# Minibinder mutations along a strand edge of a Clostridium phage tail protein

An exposed β-strand edge offers backbone hydrogen bonds to a partner, but that partner must also accommodate the charged and hydrophobic side chains around it. A phage tail protein from Clostridium posed this problem for an 87-residue minibinder. All structures and binding outcomes described here were computed rather than measured.

Target sequence: MASDVITDKAKEKMVKARAGDITFPKITHMVFGDGAIEEDGKPIAPFSSDNSLKNELIKKAIDGHTYPSINICRYSCTLTKEDLVDKNINEIGLVDAEGDLICIKTFGNKYKDSDMEMIFEIDDEF

Starting binder: HRRYRYRFEPPRPLSERVRRQVEERVEEILERYGIDDDDDVDVRVRVLDEDDADELDDVLILEVEDENGNVRRLAFKITIIRRFTRR

Modelled complex:
Amino acid sequence: MASDVITDKAKEKMVKARAGDITFPKITHMVFGDGAIEEDGKPIAPFSSDNSLKNELIKKAIDGHTYPSINICRYSCTLTKEDLVDKNINEIGLVDAEGDLICIKTFGNKYKDSDMEMIFEIDDEF
Amino acid sequence: HRRYRYRFEPPRPLSERVRRQVEERVEEILERYGIDDDDDVDVRVRVLDEDDADELDDVLILEVEDENGNVRRLAFKITIIRRFTRR
């Protein structure tokens, strides 16, 4: 059904930041795409080595973040009625301030049209 | 078996009869959007002031019948909130 990865680039940044060799970049955008699905409708699992969505449709700044618990940071992004009209979405990810893809999640097609505003939330759980 | 968690804004309650009609309409709308079995979805319903409905472009209008049998027009917006967890 759904599949997700933390990218190799994200892992590299985590270990280097913990060691003090870089500043850990903040999450700035959410990306949405429609390329992570096979002809039979099954989601395609992402690889940790991926540097991009299979077919990015839009990249939007996050609305912000909250902390629903001590180990979870919740990022939200709003797709307005004008965003992604008559598109399916089947892949999503977080992008940091350096432009690098941090995580990818793939799922079955979620239809978006001009009748509906949708908020997507990604809980970053440690 | 519950598919959605509804959150009405403002929190002042609609009457039970009116609320059920709104929820039924919302569920019809949501059928179009591909909800998976394991989706974590909240539905936010914002009921708007009837006096301002003509000035709003992006609203849904629903005719409802209140407890007195009066037909009223409600303007409202819905927002689908889809949540995913990264581990």
């Amino acid at each position: 059904m759904a599949s997700d990865v933390i990218t190799d680039k994200a892992k590299e940044k985590m270990v280097k930041a913990r060691a003090g060799d870089i500043t850990f970049p903040k999450i700035t955008h959410m990306v949405f795409g429609d390329g992570a699905i096979e002809e039979d409708g099954k989601p395609i699992a992402p690889f940790s080595s991926d540097n991009s969505l299979k077919n990015e449709l839009i990249k939007k700044a996050i609305d912000g973040h909250t902390y629903p618990s001590i180990n979870i940071c919740r990022y939200s992004c709003t797709l307005t009625k004008e965003d992604l009209v008559d598109k399916n979405i089947n892949e999503i990810g977080l992008v940091d301030a350096e432009g690098d893809l941090i995580c990818i999640k793939t799922f079955g097609n979620k239809y978006k049209d001009s009748d509906m505003e949708m908020i997507f939330e990604i809980d970053d759980e440690f | 078996h519950r598919r959605y968690r509804y959150r009405f804004e403002p929190p002042r309650p609609l009457s039970e009869r009116v609320r059920r009609q709104v929820e039924e309409r919302v569920e019809e709308i949501l059928e179009r959007y591909g909800i998976d079995d394991d989706d974590d979805v909240d539905v936010r319903v914002r009921v708007l002031d009837e006096d301002d409905a003509d000035e709003l472009d992006d609203v849904l209008i629903l005719e409802v019948e209140d407890e007195n049998g009066n037909v009223r027009r409600l303007a409202f917006k819905i927002t689908i909130i889809r949540r995913f967890t990264r581990r």

In the starting model, the binder's fourth strand paired with target residues Glu117 to Glu125, while its helix and the following loop lay against target residues Lys110 to Met118. Each mutant was made from, and compared with, the best design so far, called the reference. All mutations were in the binder.

## The paired strand and neighbouring loops

Against the starting design, the V59P mutant won on predicted affinity and became the reference. Binder Val59, in a loop, had only grazed target Lys81, and proline made no steady contact. Proline may have stiffened the loop, but the contacts did not explain the gain.

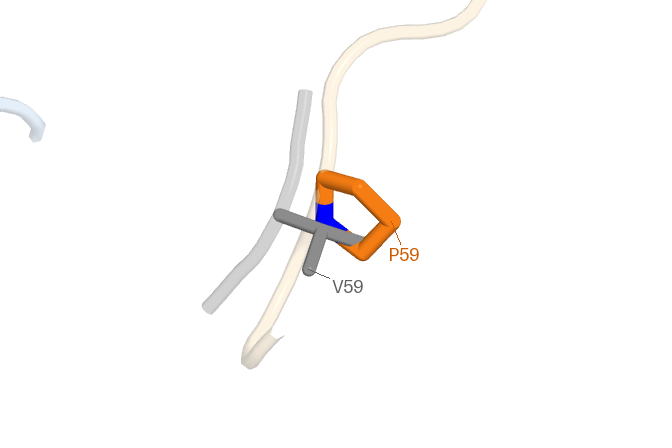
V59P, with the old side chain gray and the new one orange; target residues, blue in close-ups, are too distant to appear here. Dashes in these pictures mark polar contacts in a single prediction; the text goes by what most predictions agree on, which may be fewer bonds.

R82I was predicted to give a far better binder and was carried forward. The arginine, on the paired strand, had held its positive charge close to target Lys110. Isoleucine kept the backbone hydrogen bonds to target Ile119 and Glu121 and the packing against Phe120, so relief of charge repulsion was the likely cause.

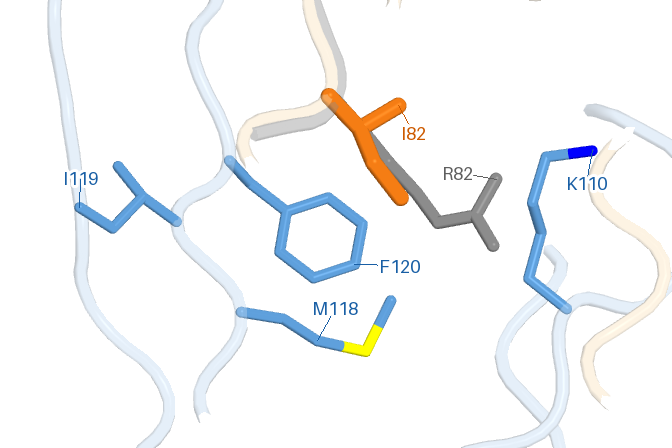
R82I with target Lys110, Met118, Ile119 and Phe120.

In the I78R mutant, predicted recognition of the target was about equal to that of the reference, which stayed in place, as after every tie. This strand position lost its packing against target Met116 and gained a backbone hydrogen bond to Glu117, perhaps offset by placing a positive charge near Lys81.

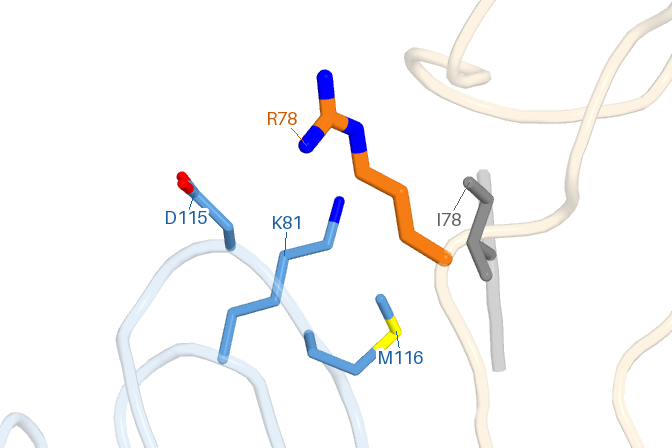
I78R with target Lys81, Asp115 and Met116.

What I35M/R86Y produced was essentially unaltered binding in the model. Binder Met35, in a loop, settled against target Lys110. On the strand, tyrosine gave up the arginine's salt bridge to target Asp124 but packed against Asp4, Cys103 and Ile122 and preserved the backbone pairing.

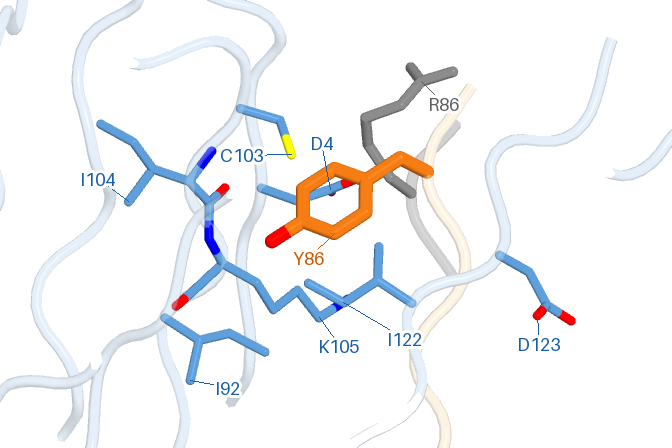
R86Y with target residues including Asp4, Cys103 and Ile122.

The computed effect of I80V/F84Y was neutral. The smaller valine still reached target Met116, and tyrosine kept the phenylalanine's contacts with target Lys105, Phe107 and Phe120 while adding Ile92. Both strand positions thus retained their nonpolar packing.

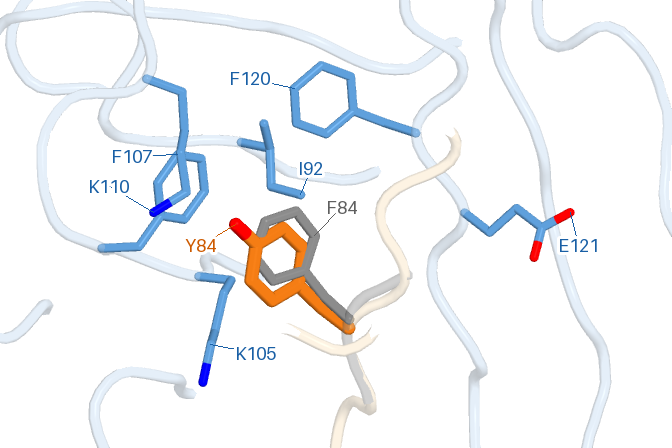
F84Y with target residues including Ile92, Lys105, Phe107 and Phe120.

## The helix and the target's methionines

The R32Q/R87E mutant tied with the reference on predicted affinity. Binder Arg32, on the helix, had formed salt bridges with target Asp113 and Asp115, and the binder's terminal Arg87 a backbone hydrogen bond to target Asp4. Neither replacement made steady contact, suggesting that these interactions contributed little net stability.

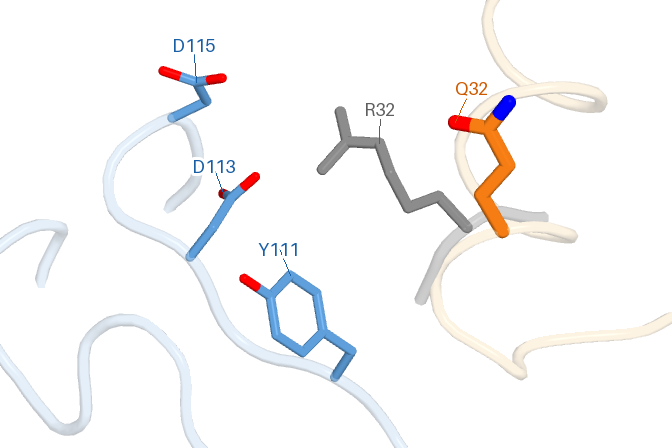
R32Q with target Tyr111, Asp113 and Asp115.

Y33L/F84P/R87S was probably a neutral change, according to the prediction. On the helix, leucine lost the tyrosine's hydrogen bond to target Asp113 but still met Tyr111, Met116 and Met118. Proline, which has no amide hydrogen, lost the pairing with target Glu121 and Asp123 yet stayed against Phe107 and Phe120. The terminal serine made no lasting contact.

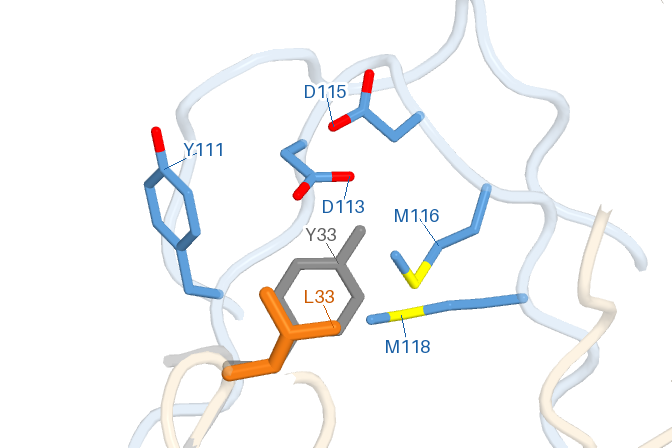
Y33L with target Tyr111, Asp113, Asp115, Met116 and Met118.

In the I80K mutant, predicted recognition was far poorer than in the reference. The backbone pairing survived, but lysine now lay against target Met116 and Met118, and binder Ile29 lost its contact with the former. Burying a charge among these nonpolar side chains probably carried a large desolvation cost.

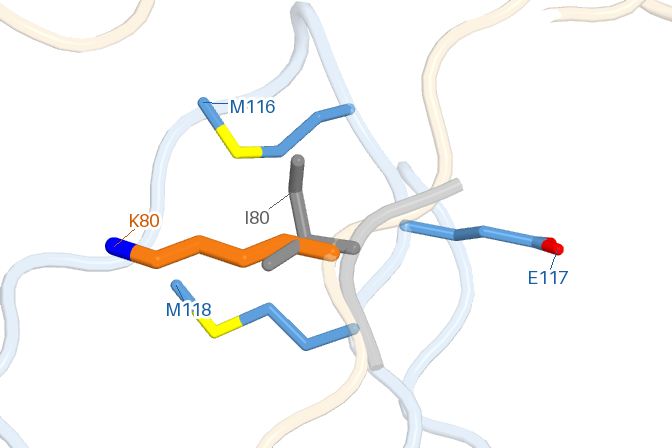
I80K with target Met116, Glu117 and Met118.

## The polar flanks and the target's phenylalanines

D39S produced weaker predicted binding. Binder Asp39, in the loop after the helix, had formed a salt bridge with target Lys110, which the neutral serine scarcely reached. Together with R82I, this suggested that the charge around that lysine mattered.

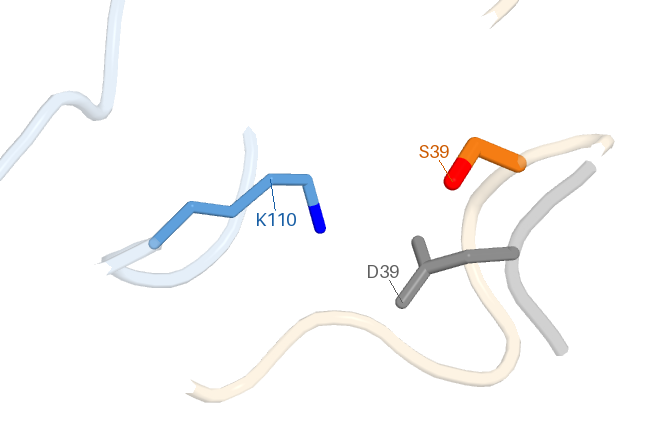
D39S with target Lys110.

The effect of R44K was computed to be neutral. Binder Arg44, on the second strand, had only brushed target Ile119, and lysine kept the charge without making steady contact.

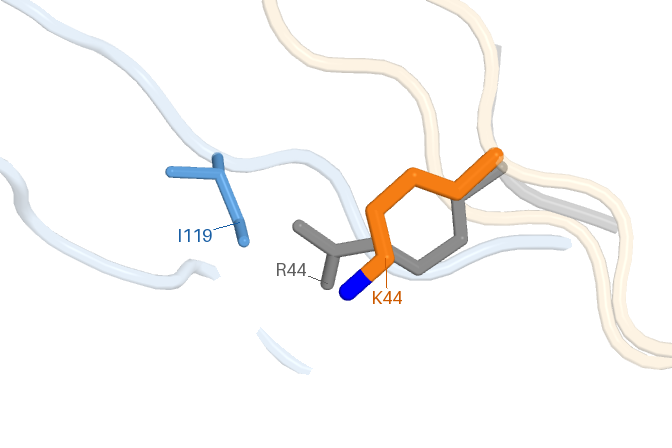
R44K with target Ile119.

Against the reference, G34T/R83K/T85H tied on predicted affinity. Threonine lost the loop glycine's backbone hydrogen bond to target Lys110. On the strand, lysine lost the arginine's salt bridge to target Glu121 but also its closeness to the like-charged Arg74. Histidine left target Glu125 and hydrogen-bonded to Arg74 and Glu121, so gains and losses may have cancelled.

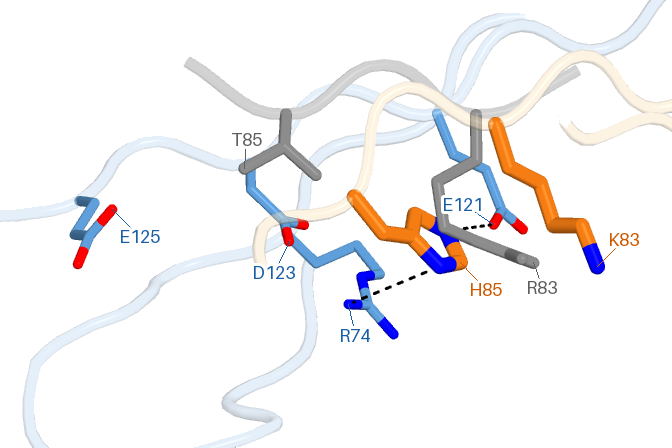
T85H and R83K with target Arg74, Glu121, Asp123 and Glu125.

V18I/G34F/F84E was predicted to give a worse binder. Binder position 18, on the helix, made no steady contact before or after, and the new loop phenylalanine lay against target Asn109, Lys110 and Tyr111. Glutamate gained a salt bridge to target Lys105 but lost contact with Phe120. A carboxylate plausibly suited this largely hydrophobic patch poorly, although it was not tested alone.

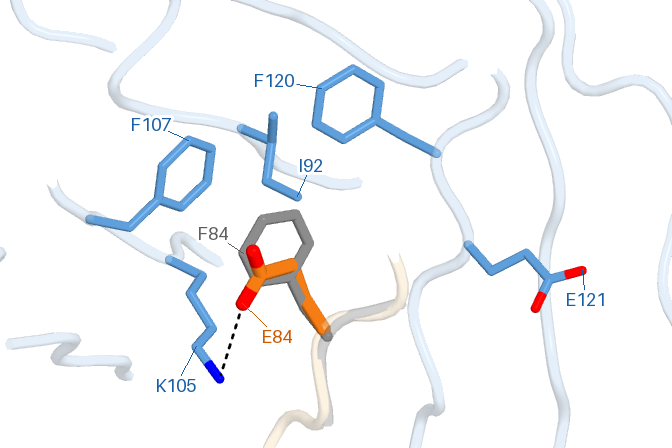
F84E with target residues including Ile92, Lys105, Phe107 and Phe120.

## The helix and the binder's sheet

In the Y33L/L60V mutant, predicted recognition improved, and it became the reference. Binder Leu33 kept the backbone hydrogen bond to target Tyr111 and packed against Lys110 in place of the tyrosine's broader contacts. On the third strand, binder Val60 reached target Lys81 and Asp115, where leucine had made no steady contact. The helix also gained a salt bridge from Arg25 to target Asp115 and a hydrogen bond from Arg32 to target Tyr111. Neither mutation could be credited separately.

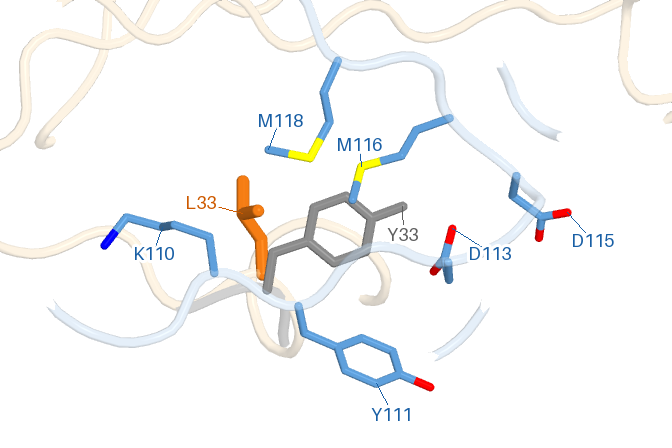
Y33L with target residues including Lys110, Tyr111 and Asp115.

What K77H/F84L produced was much weaker predicted binding. On the paired strand, histidine lost the lysine's salt bridge to target Glu117, and leucine failed to reach target Phe120 as phenylalanine had. Either loss could have contributed.

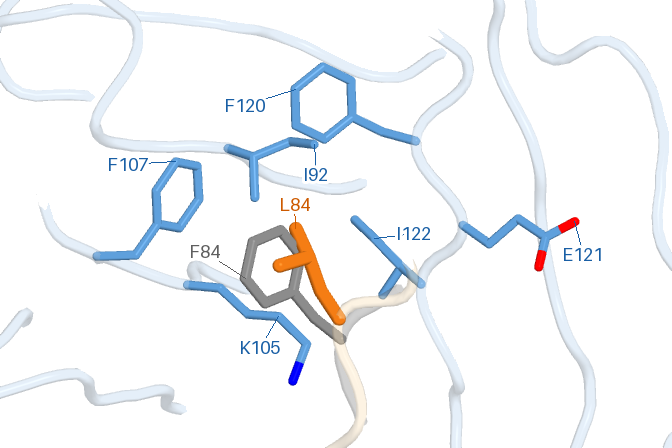
F84L with target residues including Ile92, Lys105, Phe107 and Phe120.

The computed effect of R44N/F76V/I82Q was favorable, and all three mutations were carried forward. Binder strand positions 44 and 76 had no steady target contact before or after. Glutamine kept the backbone pairing and the contact with target Phe120 but lost the isoleucine's packing against Lys110 and Met118. Elsewhere, binder Arg25 and Ile29 gained contacts with target Asp113. The contacts did not reveal which mutation was responsible.

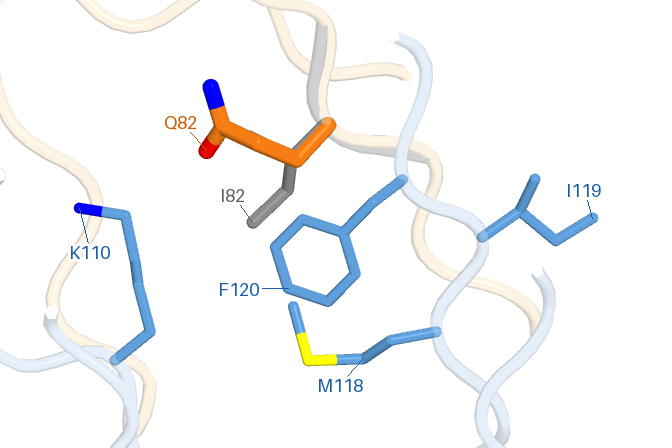
I82Q with target Lys110, Met118, Ile119 and Phe120.

Against this reference, R32I/D39Y lost heavily on predicted affinity. Isoleucine gave up the arginine's hydrogen bond and packing with target Tyr111. Tyrosine removed one salt bridge to target Lys110, and the one from binder Asp36 disappeared too. The result agreed with D39S, although the helix mutation may have shared responsibility.

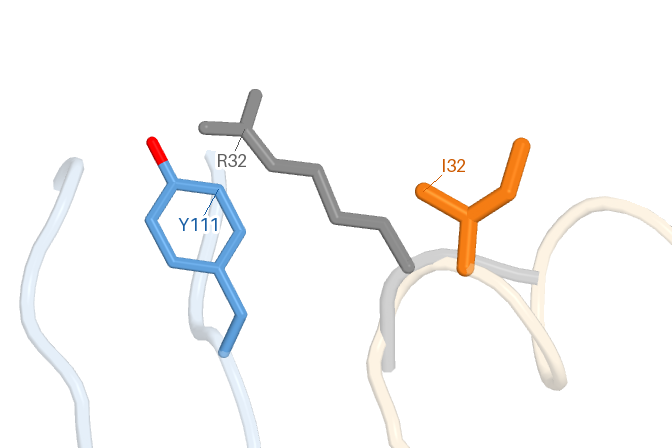
R32I with target Tyr111.

## The target's acidic C-terminal strand

I29L/Q82L/R86N was predicted to be a roughly neutral change. On the helix, binder Leu29 exchanged contact with target Met116 for Asp115, while binder Leu82 kept target Phe120 and added Lys110. Asparagine replaced the arginine's salt bridge to target Asp124 with hydrogen bonds to Asp124 and Lys105, possibly an even trade.

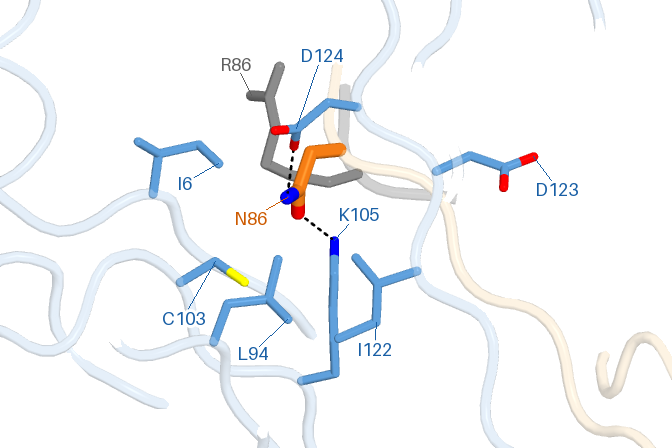
R86N with target residues including Ile6, Cys103, Lys105 and Asp124.

In the R83A/T85V/R86Y mutant, modelled recognition was far poorer than in the reference. Alanine and tyrosine removed salt bridges to target Glu121 and Asp124, respectively, and valine kept little of the threonine's packing against Asp123 and Glu125. Each bridge had been lost in earlier ties, so the cost may have come from weakening several neighbouring contacts together.

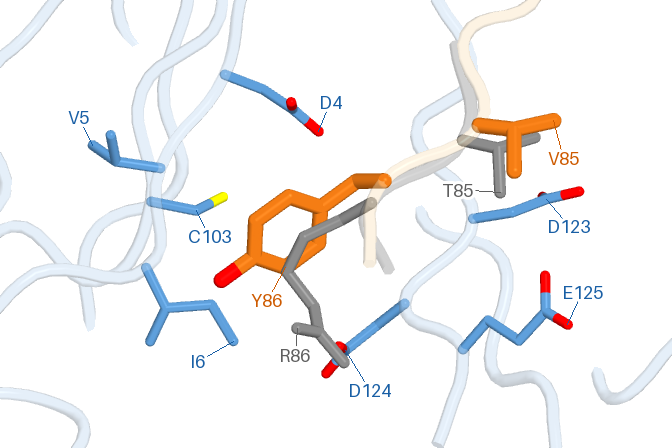
R86Y and T85V with target residues including Asp4, Cys103, Asp123, Asp124 and Glu125.

V60Y/K77N/T85N produced much weaker predicted binding. Tyrosine lost the valine's contact with target Asp115. Binder Asn77 traded the salt bridge to target Glu117 for a hydrogen bond to Lys81, and binder Asn85 touched target Asp123 but no longer Glu125. The parallel with K77H/F84L implicated the loss of binder Lys77 without isolating it.

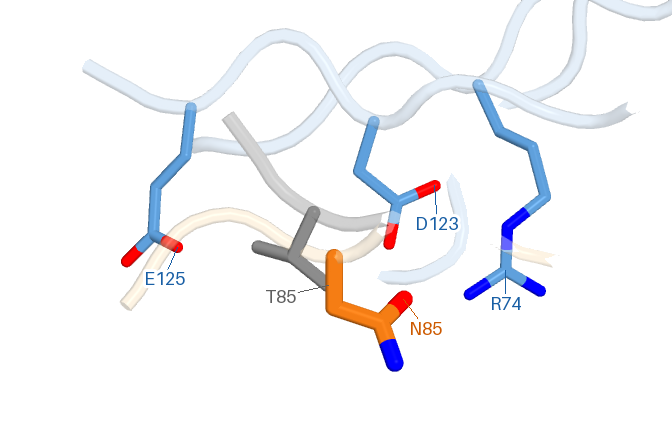
T85N with target Arg74, Asp123 and Glu125.

## The interface as a whole

The best design was the R44N/F76V/I82Q mutant, which differed from the start by Y33L/R44N/V59P/L60V/F76V/R82Q. It was predicted to bind far better than the starting binder, and its interface was modelled with confidence.

Final binder: HRRYRYRFEPPRPLSERVRRQVEERVEEILERLGIDDDDDVDVNVRVLDEDDADELDDPVILEVEDENGNVRRLAVKITIIQRFTRR

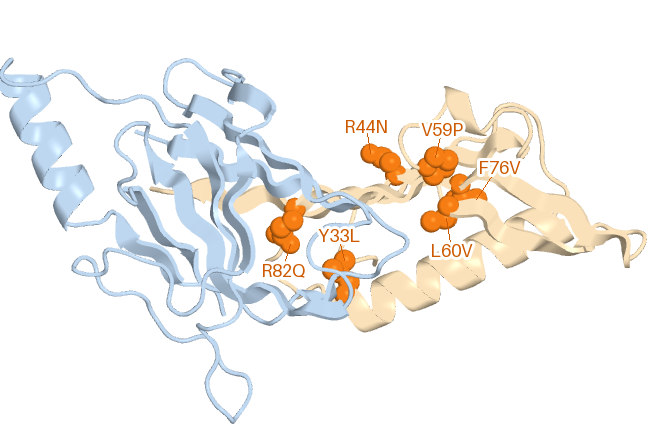
The final complex, with the target pale blue, the binder pale orange and side chains that differ from the start as orange spheres.

The predictions favored a binder whose residues 78 to 86 paired with the target's edge strand. Position 80 was best kept nonpolar beside the target's methionines, with isoleucine or valine. Position 82 called for an uncharged side chain near target Lys110, such as isoleucine, glutamine or leucine, while binder Asp39, alongside Asp36, supplied that lysine with opposite charge.

Evidence from combined mutations was less direct. It favored a residue at binder position 84 that reached target Phe120, as phenylalanine, tyrosine and proline did and glutamate and leucine did not. It also favored binder Lys77 opposite target Glu117, and the binder's Leu33/Val60 pair added to Pro59. The changes to avoid, on these predictions, were positive charge at binder position 80 or 82, loss of the acid at 39, and simultaneous removal of the polar contacts at 83, 85 and 86.